# Designing a minibinder against phosphohistidine phosphatase

The target is phosphohistidine phosphatase from Pasteurellaceae.

Target sequence: MRIFIMRHGEAEMAAKSDAERNLTVHGIRQAEEQGLWLSEAANHIDKVIVSPYNRALQSYDHLAGKTETRLPLEIETWEAVTPYGNSTIVVDYLATLHKEGVKNVLIVSHLPFVEDLVTALCESPQQVGFSTGTIAEIEWEGEEGEFICSHRPEI

Starting binder, the first template: QEKPRIYPIPSKSKLIILVSYKAGGHTMLYAKEYEEGESVEYDEEELLKEARESFEEFKRRYLGQ

Predicted structure:
């Protein structure tokens, strides 16, 4: 199973609450660039799991608006992939998806969670270095996964 | 587009019941953990209510709603 783990794009500092911080214009362009990159990286995504924070949802929406990759009609929104979410239960869900024959998963989340999830899947710290908009690719078959690469936006 | 799905997912020493339901044009996920040896008795309607209330609390606490 291929797992694409994305940190949201650059977000504005000013908001009513942290979870309501929107992407900057630059953050939107980062998400769009990663959508174009995803077109070359994968032909389809079977499952999309996104944090309910505005900047994560917006990152997915702008990525989806630019990608040629076939995406699912509906996304899954889950508190477990928020900044201080639960990587253990996310891995258990990914194991269930793997048994069901899911091949390609996209997760849109935040620091520190994206590093925590990579560590949990690979069973060792990989220190990807998630700047905004970065996508890491993990190959995982239900146990000790392999960090394949990361791609950060050029802008 | 469908009614809620409520089903167990495998975990090492826990039972996890996953609740999947529609809200705001998205599929929402909620997970309830049961410790090893704990009696797992649930009413699907009550568990769905718990899932929705958990997200409403999350919205108030973190989304300012």
């Amino acid at each position: 199973m291929r797992i694409f783990i994305m940190r949201h794009g650059e977000a504005e500092m000013a908001a009513k609450s942290d979870a309501e911080r929107n992407l900057t214009v630059h953050g939107i362009r980062q998400a769009e660039e990663q959508g174009l990159w995803l077109s070359e990286a994968a032909n389809h995504i079977d499952k999309v799991i996104v944090s309910p924070y505005n900047r994560a949802l917006q990152s997915y929406d702008h990525l989806a608006g630019k990608t040629e990759t076939r995406l699912p009609l509906e996304i899954e929104t889950w508190e477990a992939v928020t900044p201080y979410g639960n990587s253990t239960i996310v891995v258990d869900y990914l194991a269930t998806l793997h048994k069901e024959g899911v091949k390609n998963v996209l997760i849109v989340s935040h620091l520190p969670f994206v590093e925590d999830l990579v560590t949990a899947l690979c069973e060792s710290p990989q220190q990807v270095g998630f700047s905004t908009g970065t996508i890491a690719e993990i190959e995982w078959e239900g146990e000790e996964g392999e960090f394949i690469c990361s791609h950060r936006p050029e802008i | 587009q469908e009614k809620p799905r409520i089903y167990p997912i495998p975990s090492k020493s826990k039972l996890i019941i996953l609740v999947s339901y529609k809200a705001g044009g998205h599929t929402m996920l909620y997970a309830k953990e049961y410790e090893e040896g704990e009696s797992v008795e649930y009413d699907e309607e009550e568990l769905l209510k718990e899932a929705r209330e958990s997200f409403e609390e999350f919205k108030r606490r973190y989304l300012g709603q």

All structures and binding effects here, however believable, are computed rather than measured.

## The pairing strand and its surroundings

Mutant 1 carries p.His26Phe, p.Tyr30Phe, p.Glu33Arg and p.Leu63Ala. On the binder's third strand, His26 rests against target Leu57 and Ile75 and hydrogen-bonds to Thr77, Tyr30 grazes target Trp78, and Glu33 meets target Ile89. Leu63, on the binder's helix, touches target Ala19. Do these mutations sacrifice binding strength?

Result: Yes, predicted strength falls sharply. No reliable bound arrangement emerges, so contacts cannot show which mutation is responsible. The template stays.

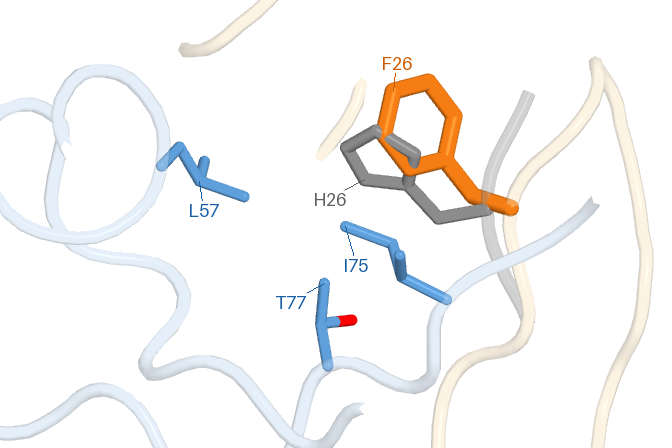
Binder p.His26Phe beside target Leu57, Ile75 and Thr77, with the old side chain gray, the new one orange and target residues blue. These views use one predicted model apiece and draw its polar contacts as dashes; some don't hold up in repeat predictions, and the text doesn't count them.

Mutant 2 combines p.Gln1Asn, p.Tyr30Met and p.Phe58His. Binder Gln1 and Tyr30 only brush target Glu74 and Trp78, respectively, while Phe58, on the helix, lies against target Pro52, Tyr53, Glu79 and Thr82. Would this make the binder better?

Result: Probably not; it looks far worse and cannot be placed reliably on the target. A smaller, more polar histidine may suit the patch around target Pro52 poorly, but losing binder Tyr30 could matter as much.

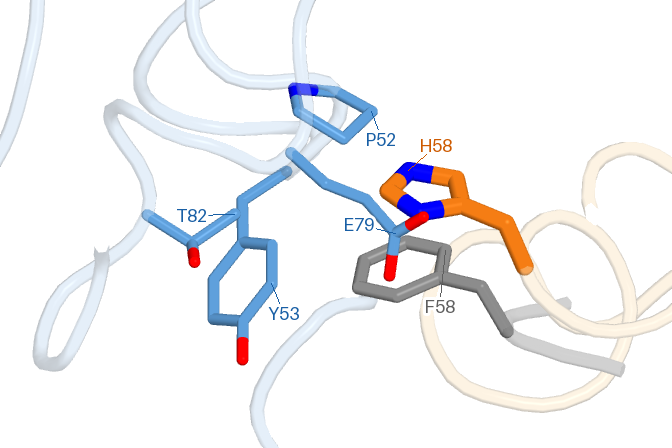
Binder p.Phe58His, overlaid on the template's pose, near target Pro52, Tyr53, Glu79 and Thr82.

Mutant 3 has p.Ile16Phe, p.Leu29Thr and p.Tyr62Ile. Binder Ile16 touches target Ile89 and Asp92, and Tyr62 makes a backbone hydrogen bond with target Ser17. Binder Leu29 nestles among target Glu76, Trp78 and Tyr93 and pairs its backbone with Thr77. How would you characterise the impact on the bound state?

Result: The modelled bound state is severely destabilised, leaving no dependable structure. Short, polar threonine may be a poor partner for the target's aromatic rings, although its effect is not isolated.

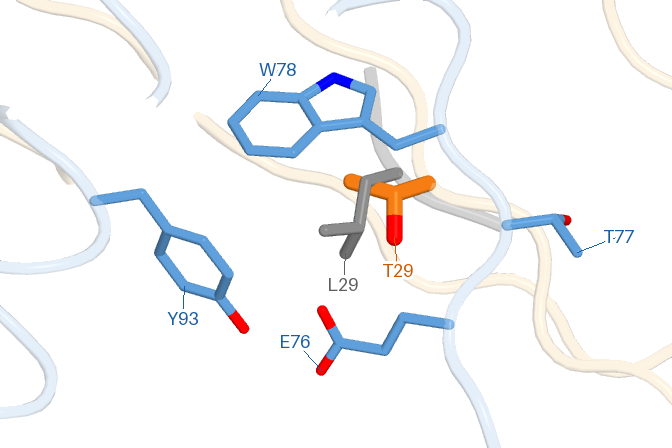
Binder p.Leu29Thr with target Glu76, Thr77, Trp78 and Tyr93.

Mutant 4 introduces p.Leu18Gly, p.Thr27Lys, p.Ala31Val and p.Leu63Met. Binder Leu18, Ala31 and Leu63 contact target Tyr93, Ile89 and Ala19, respectively. Binder Thr27 hydrogen-bonds to target Glu74, touches Glu76, and pairs its backbone with Ile75 and Thr77. How would you describe the impact on binding?

Result: Strongly negative, the prediction suggests, with no trustworthy complex. One possible cause is glycine, which removes a hydrophobic side chain and tends to loosen strands.

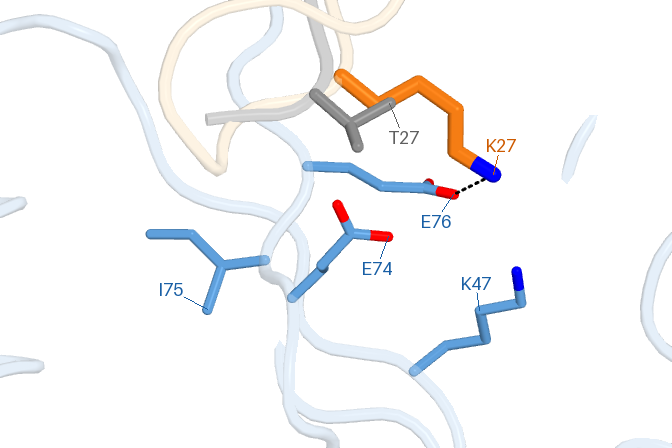
Binder p.Thr27Lys with target Lys47, Glu74, Ile75 and Glu76.

## The target's glutamates

Mutant 5 carries p.Tyr7Arg, p.Thr27Ile and p.Ser39Glu. Binder Tyr7 hardly reaches target Tyr93, Thr27 hydrogen-bonds to target Glu74, and Ser39 sits in a loop without a lasting target partner. Do these mutations sacrifice binding strength?

Result: No, predicted strength is roughly preserved, and the template stays. Binder Arg7 forms a salt bridge with target Glu100, while Ile27 keeps the backbone pairing and lies against target Glu74 and Glu76. The helix gains some packing, but losses, including the hydrogen bonds from binder Thr27's side chain and His26, may offset these gains.

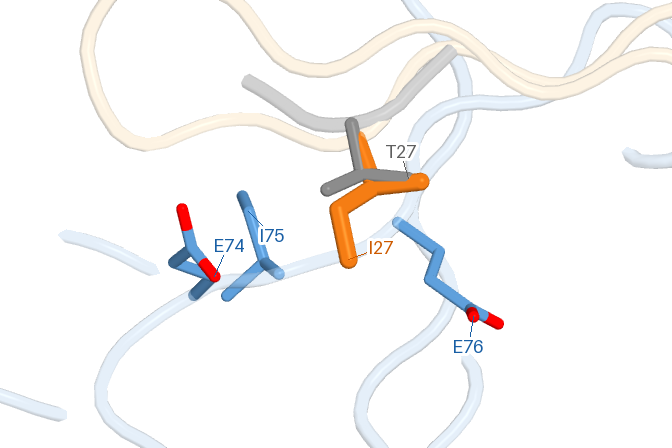
Binder p.Thr27Ile with target Glu74, Ile75 and Glu76.

Mutant 6 joins p.Tyr7Arg and p.Thr27Ile to p.Ala31Ser and p.Ser54Arg. Binder Tyr7 and Thr27 start as before, Ala31 touches target Ile89, and Ser54, on the helix, just reaches target Glu79. Would this make the binder better?

Result: Probably, yes; predicted binding improves, and all four mutations enter the template. Binder Arg7 and Ile27 repeat their contacts from mutant 5, Ser31 hydrogen-bonds to target Trp78, and Arg54 forms a salt bridge with target Glu79. Since mutant 5 is neutral, these last polar pairings plausibly supply the gain, though their shares are unknown.

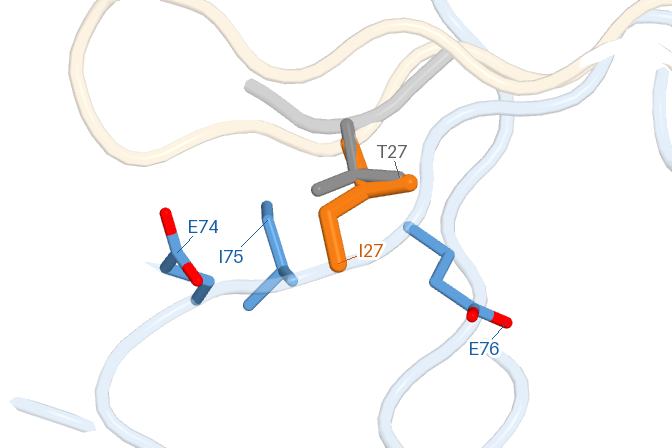
Binder p.Thr27Ile in mutant 6, beside target Glu74, Ile75 and Glu76.

Mutant 7 has p.Ile27Thr, p.Met28Ile, p.Arg54Glu and p.Phe58Tyr. Binder Ile27 lies against target Glu74 and Glu76, Met28 skims target Thr77, Arg54 pairs with target Glu79, and Phe58 now meets target Pro52, Leu57 and Thr77. How would you characterise the impact on the bound state?

Result: The bound state is predicted to be destabilised. Binder Thr27 regains its hydrogen bond, but Tyr58 keeps only target Pro52, and Glu54 puts a negative charge beside target Glu79. Turning attraction into repulsion probably contributes.

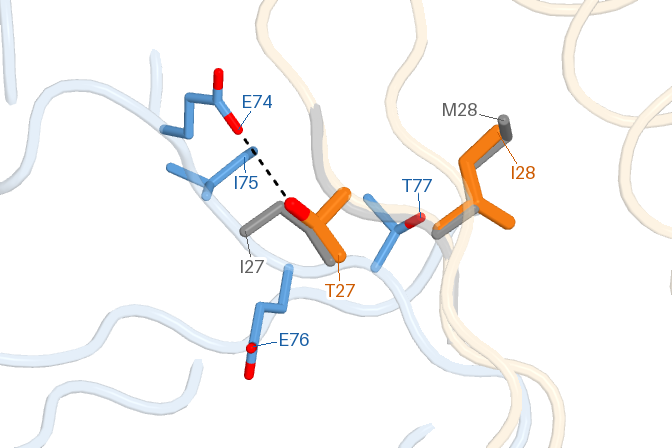
Binder p.Ile27Thr and p.Met28Ile along target Glu74, Ile75, Glu76 and Thr77.

Mutant 8 makes one mutation, p.Met28Val, where the binder's methionine lightly touches target Thr77. How would you describe the impact on binding?

Result: Negligible, by prediction, so the template keeps methionine. Valine's contact is equally slight, suggesting that either nonpolar side chain serves. Binder Gly25 and Arg61 gain hydrogen bonds to the backbones of target Ile75 and Pro52, respectively, while binder Phe58 leaves Pro52.

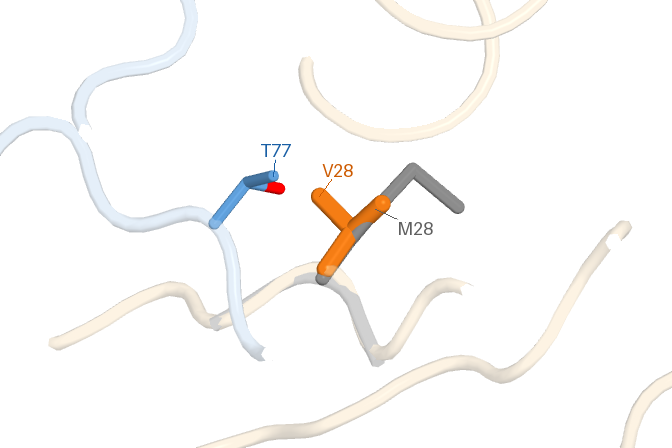
Binder p.Met28Val beside target Thr77.

## The target helices flanking the strand

Mutant 9 combines p.Pro10Lys, p.Ile16Tyr, p.Leu18Tyr and p.Glu33Val. Binder Pro10 grazes target Asp92 and Thr96, Ile16 meets target Ile89 and Asp92, and Leu18 meets target Trp78 and Tyr93. Binder Glu33 touches target Ile89 and hydrogen-bonds to Asn86. Do these mutations sacrifice binding strength?

Result: Yes, much predicted strength is lost. Binder Tyr18 keeps leucine's partners, but Val33 loses the bond to target Asn86. Binder Tyr16 hydrogen-bonds to target Asp92 while leaving Ile89, and binder Ile9 and Ser11 lose their hold on that helix. The bulkier rings may push their loop away.

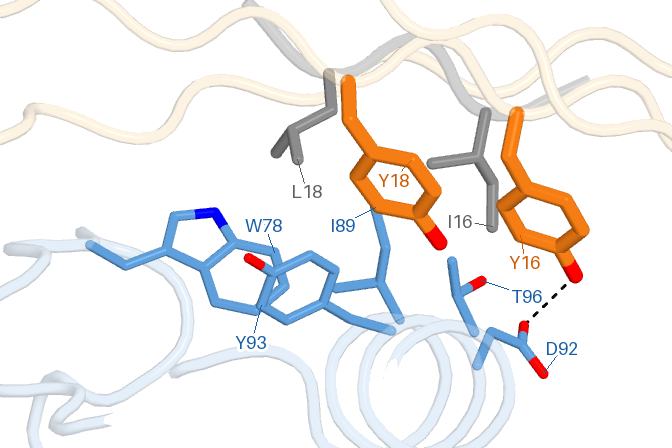
Binder p.Leu18Tyr and p.Ile16Tyr with target Trp78, Ile89, Asp92, Tyr93 and Thr96.

Mutant 10 carries only p.Tyr62Trp. Binder Tyr62 now rests on target Leu57 and hydrogen-bonds to Asp61. Would this make the binder better?

Result: Probably, yes; computed binding improves, and Trp62 joins the template. It spreads over target Asn54, Leu57 and Gln58. The broader ring appears to cover enough of this helix to outweigh the lost hydrogen bond.

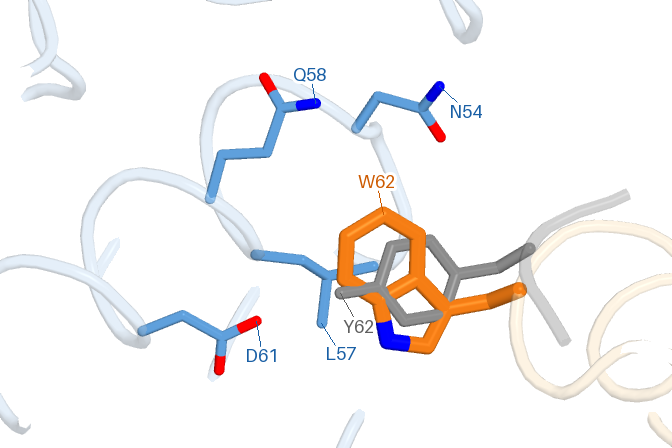
Binder p.Tyr62Trp with target Asn54, Leu57, Gln58 and Asp61.

Mutant 11 introduces p.Ile9Val, p.Pro10Asp and p.Ile16Arg. Binder Ile9 lies against target Asp92 and Tyr93, Pro10 brushes target Asp92 and Thr96, and Ile16 contacts target Ile89 and Asp92. How would you characterise the impact on the bound state?

Result: The computed bound state is greatly destabilised, and its geometry is uncertain. Binder Asp10 might repel target Asp92, and replacing both isoleucines could weaken hydrophobic packing.

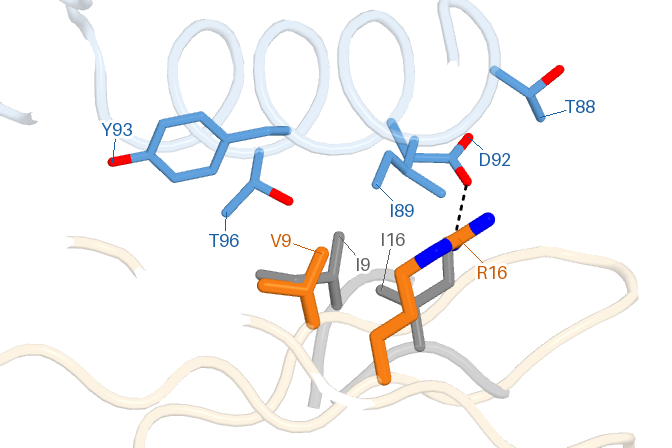
Binder p.Ile16Arg and p.Ile9Val with target Thr88, Ile89, Asp92, Tyr93 and Thr96.

## The binder's third strand and helix

Mutant 12 has p.Met28Glu alone. Binder Met28 grazes target Thr77 and sits between the backbone-pairing binder residues Ile27 and Leu29. How would you describe the impact on binding?

Result: Strongly negative, most likely, with no credible complex predicted. Because valine is tolerated, the trouble seems to be charge: glutamate may be costly to bury, especially beside an acidic target strand.

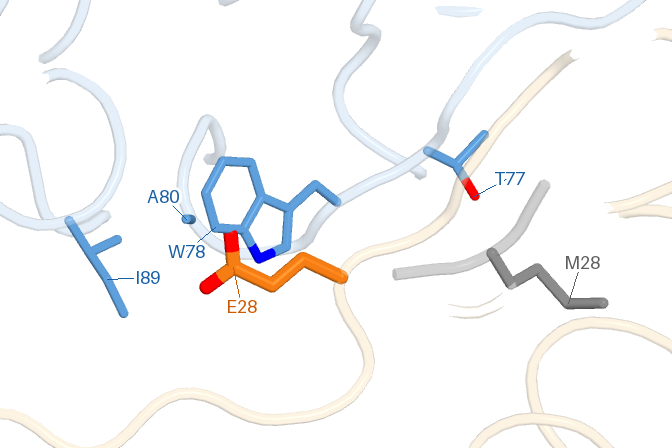
Binder p.Met28Glu, overlaid on the template's pose, near target Thr77, Trp78, Ala80 and Ile89.

Mutant 13 makes the single mutation p.Tyr30Asp. Binder Tyr30 has only glancing contact with target Trp78. Does this sacrifice binding strength?

Result: Yes, predicted strength drops steeply, and the binder finds no convincing position. So faint a contact does not explain the loss. Aspartate may repel target Glu79, or tyrosine may support the binder's own fold, which would also fit mutants 1 and 2.

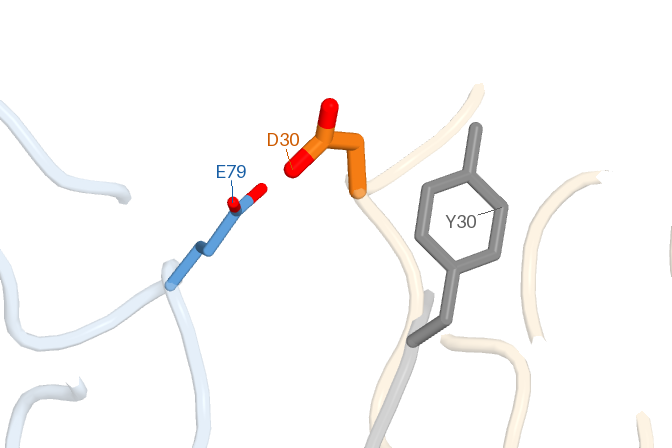
Binder p.Tyr30Asp, overlaid on the template's pose, near target Glu79.

Mutant 14 combines p.Pro10Lys, p.His26Thr and p.Phe58Val. Binder Pro10 skims target Asp92 and Thr96, His26 rests on target Ile75, and Phe58 spans target Pro52, Leu57 and Thr77. Would this make the binder better?

Result: Probably not; the prediction is far worse. Binder Thr26 still touches target Ile75, but Lys10 finds no stable partner and Val58 reaches only target Pro52. Lost aromatic bulk may contribute, as may a loop no longer stiffened by proline.

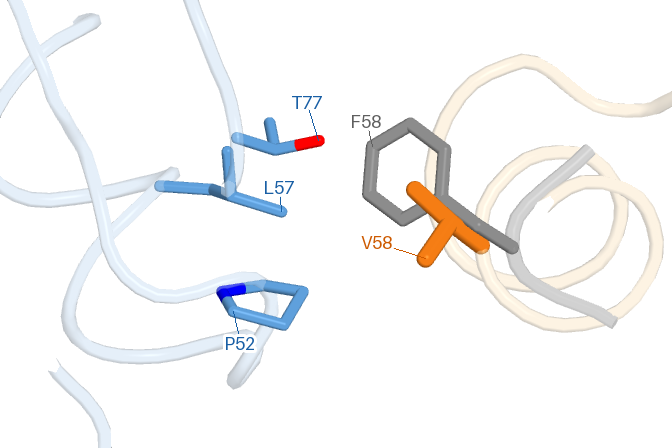
Binder p.Phe58Val with target Pro52, Leu57 and Thr77.

Mutant 15 carries p.Met28Tyr, p.Arg54Tyr and p.Arg61Met. Binder Met28 brushes target Thr77, and Arg54 forms its salt bridge with target Glu79. Binder Arg61 touches target Glu20 and hydrogen-bonds to Asn54 and the Pro52 backbone. How would you characterise the impact on the bound state?

Result: The modelled bound state is heavily destabilised. Binder Tyr28 remains marginal, Tyr54 hydrogen-bonds to target Glu79 without pairing charges, and Met61 holds nothing steadily. Binder Trp62 gains contacts while Phe58 loses some, suggesting that the arginines help position the helix.

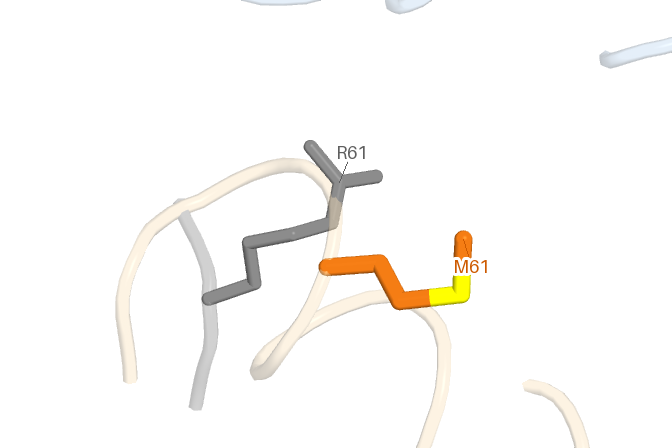
Binder p.Arg61Met, with the template overlaid on the mutant's pose and no target residue near enough to draw.

Mutant 16 has p.His26Tyr, p.Met28Val and p.Val40Gly. Binder His26 contacts target Ile75, Met28 just reaches target Thr77, and loop residue Val40 has no consistent target contact. How would you describe the impact on binding?

Result: Positive, the prediction suggests, and all three mutations enter the template. Binder Tyr26 covers both target Ile75 and Thr77. As in mutant 8, binder Gly25 gains backbone pairing with target Ile75 and Phe58 leaves target Pro52. Since valine alone is neutral there, the larger ring is a plausible source of the gain, though Gly40 cannot be excluded.

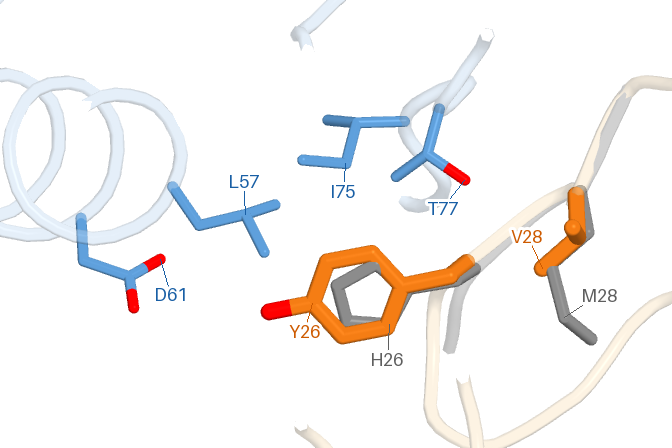
Binder p.His26Tyr and p.Met28Val with target Leu57, Asp61, Ile75 and Thr77.

## Polar contacts across the interface

Mutant 17 introduces p.Arg7Asn, p.Ile9Thr, p.Arg54Met and p.Arg61Ile. Binder Arg7 and Arg54 pair with target Glu100 and Glu79, respectively, Ile9 meets target Asp92 and Tyr93, and Arg61 hydrogen-bonds to the target's Pro52 backbone. Do these mutations sacrifice binding strength?

Result: Yes, a large loss is predicted, with no well-defined complex. Removing so much positive charge probably hurts against this acidic surface, though Thr9 may also contribute.

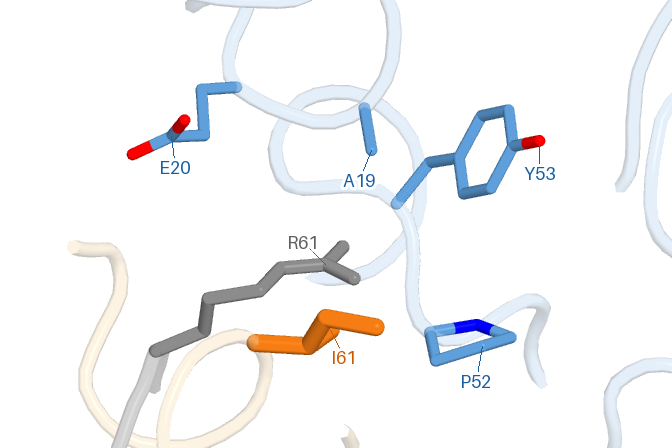
Binder p.Arg61Ile, overlaid on the template's pose, near target Ala19, Glu20, Pro52 and Tyr53.

Mutant 18 combines p.Ser11Arg, p.Arg61Leu and p.Trp62Ile. Binder Ser11 hydrogen-bonds to target Asp92, Arg61 to the target's Pro52 backbone, and Trp62 covers target Asn54, Leu57 and Gln58. Would this make the binder better?

Result: Probably not; it looks far worse, and no placement is predicted with confidence. Leucine's side chain cannot donate a hydrogen bond and isoleucine offers less surface than tryptophan, so the helix may lose its grip. Binder Arg11 could also crowd its loop.

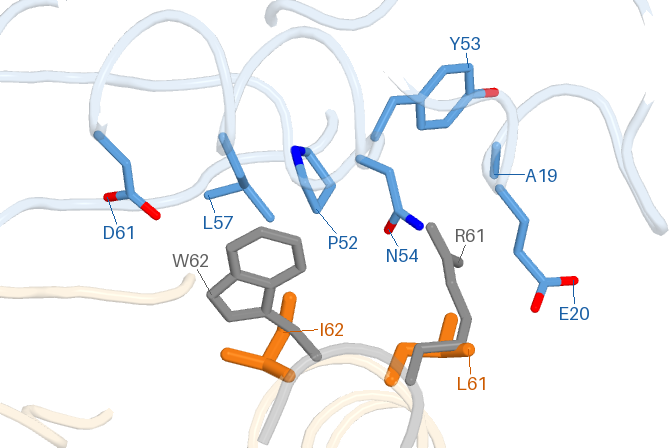
Binder p.Trp62Ile and p.Arg61Leu, overlaid on the template's pose, near target residues including Glu20, Pro52, Asn54 and Leu57.

Mutant 19 carries p.Ile16Leu, p.Ser31Thr, p.Glu33Lys and p.Arg54Tyr. Binder Ile16 touches target Ile89 and Asp92, Ser31 and Glu33 hydrogen-bond to target Trp78 and Asn86, respectively, and Arg54 pairs with target Glu79. How would you characterise the impact on the bound state?

Result: The predicted bound state is greatly destabilised. Binder Thr31 keeps its hydrogen bond, but Leu16 leaves target Asp92, Lys33 scarcely reaches target Asn86, and Tyr54 merely rests on target Glu79. Binder Gly25 and Arg61 also lose their hydrogen bonds. New packing elsewhere apparently cannot replace these contacts.

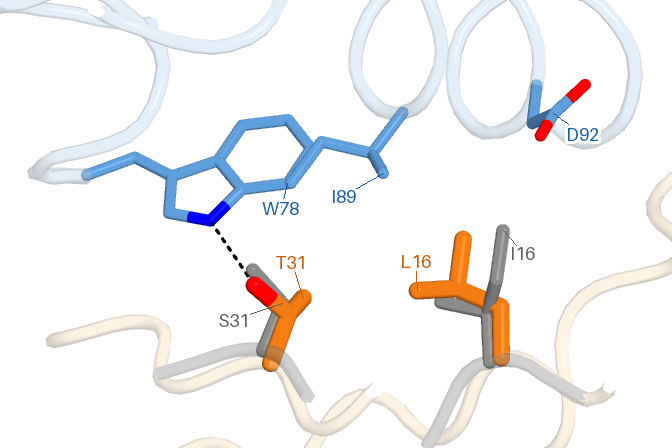
Binder p.Ser31Thr and p.Ile16Leu with target Trp78, Ile89 and Asp92.

## The whole interface

The best design is mutant 16, predicted to bind far better than the starting binder through a confidently modelled interface. It accumulates p.Tyr7Arg, p.His26Tyr, p.Thr27Ile, p.Met28Val, p.Ala31Ser, p.Val40Gly, p.Ser54Arg and p.Tyr62Trp.

Final sequence: QEKPRIRPIPSKSKLIILVSYKAGGYIVLYSKEYEEGESGEYDEEELLKEARERFEEFKRRWLGQ

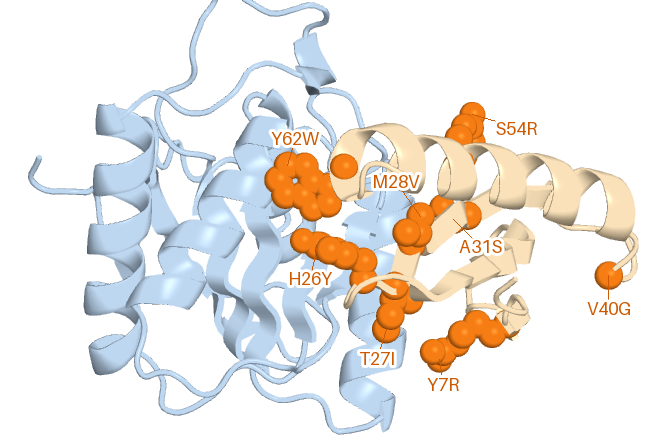
The final complex, with the target pale blue, the binder pale orange and side chains that differ from the start as orange spheres.

The predictions favor a binder that pairs its backbone at positions 25, 27 and 29 with target Ile75 and Thr77. Beside this strand, they favor aliphatic side chains at binder positions 9, 16, 18 and 29 against target Trp78, Ile89 and Tyr93. Aromatic rings suit binder positions 26, 58 and 62, with Trp62 the only improvement shown in isolation.

Around that core, the favored designs place binder Arg7 and Arg54 opposite target Glu100 and Glu79. Binder Ser11, Ser31, Glu33 and Arg61 hydrogen-bond to target Asp92, Trp78, Asn86 and Pro52, respectively.

The predictions argue most directly against acidic side chains at binder positions 28 and 30, little as these positions touch the target. With less certainty, because the mutations come in groups, they also disfavor removing the interface arginines, enlarging binder Ile16, or shrinking the binder's rings at positions 58 and 62.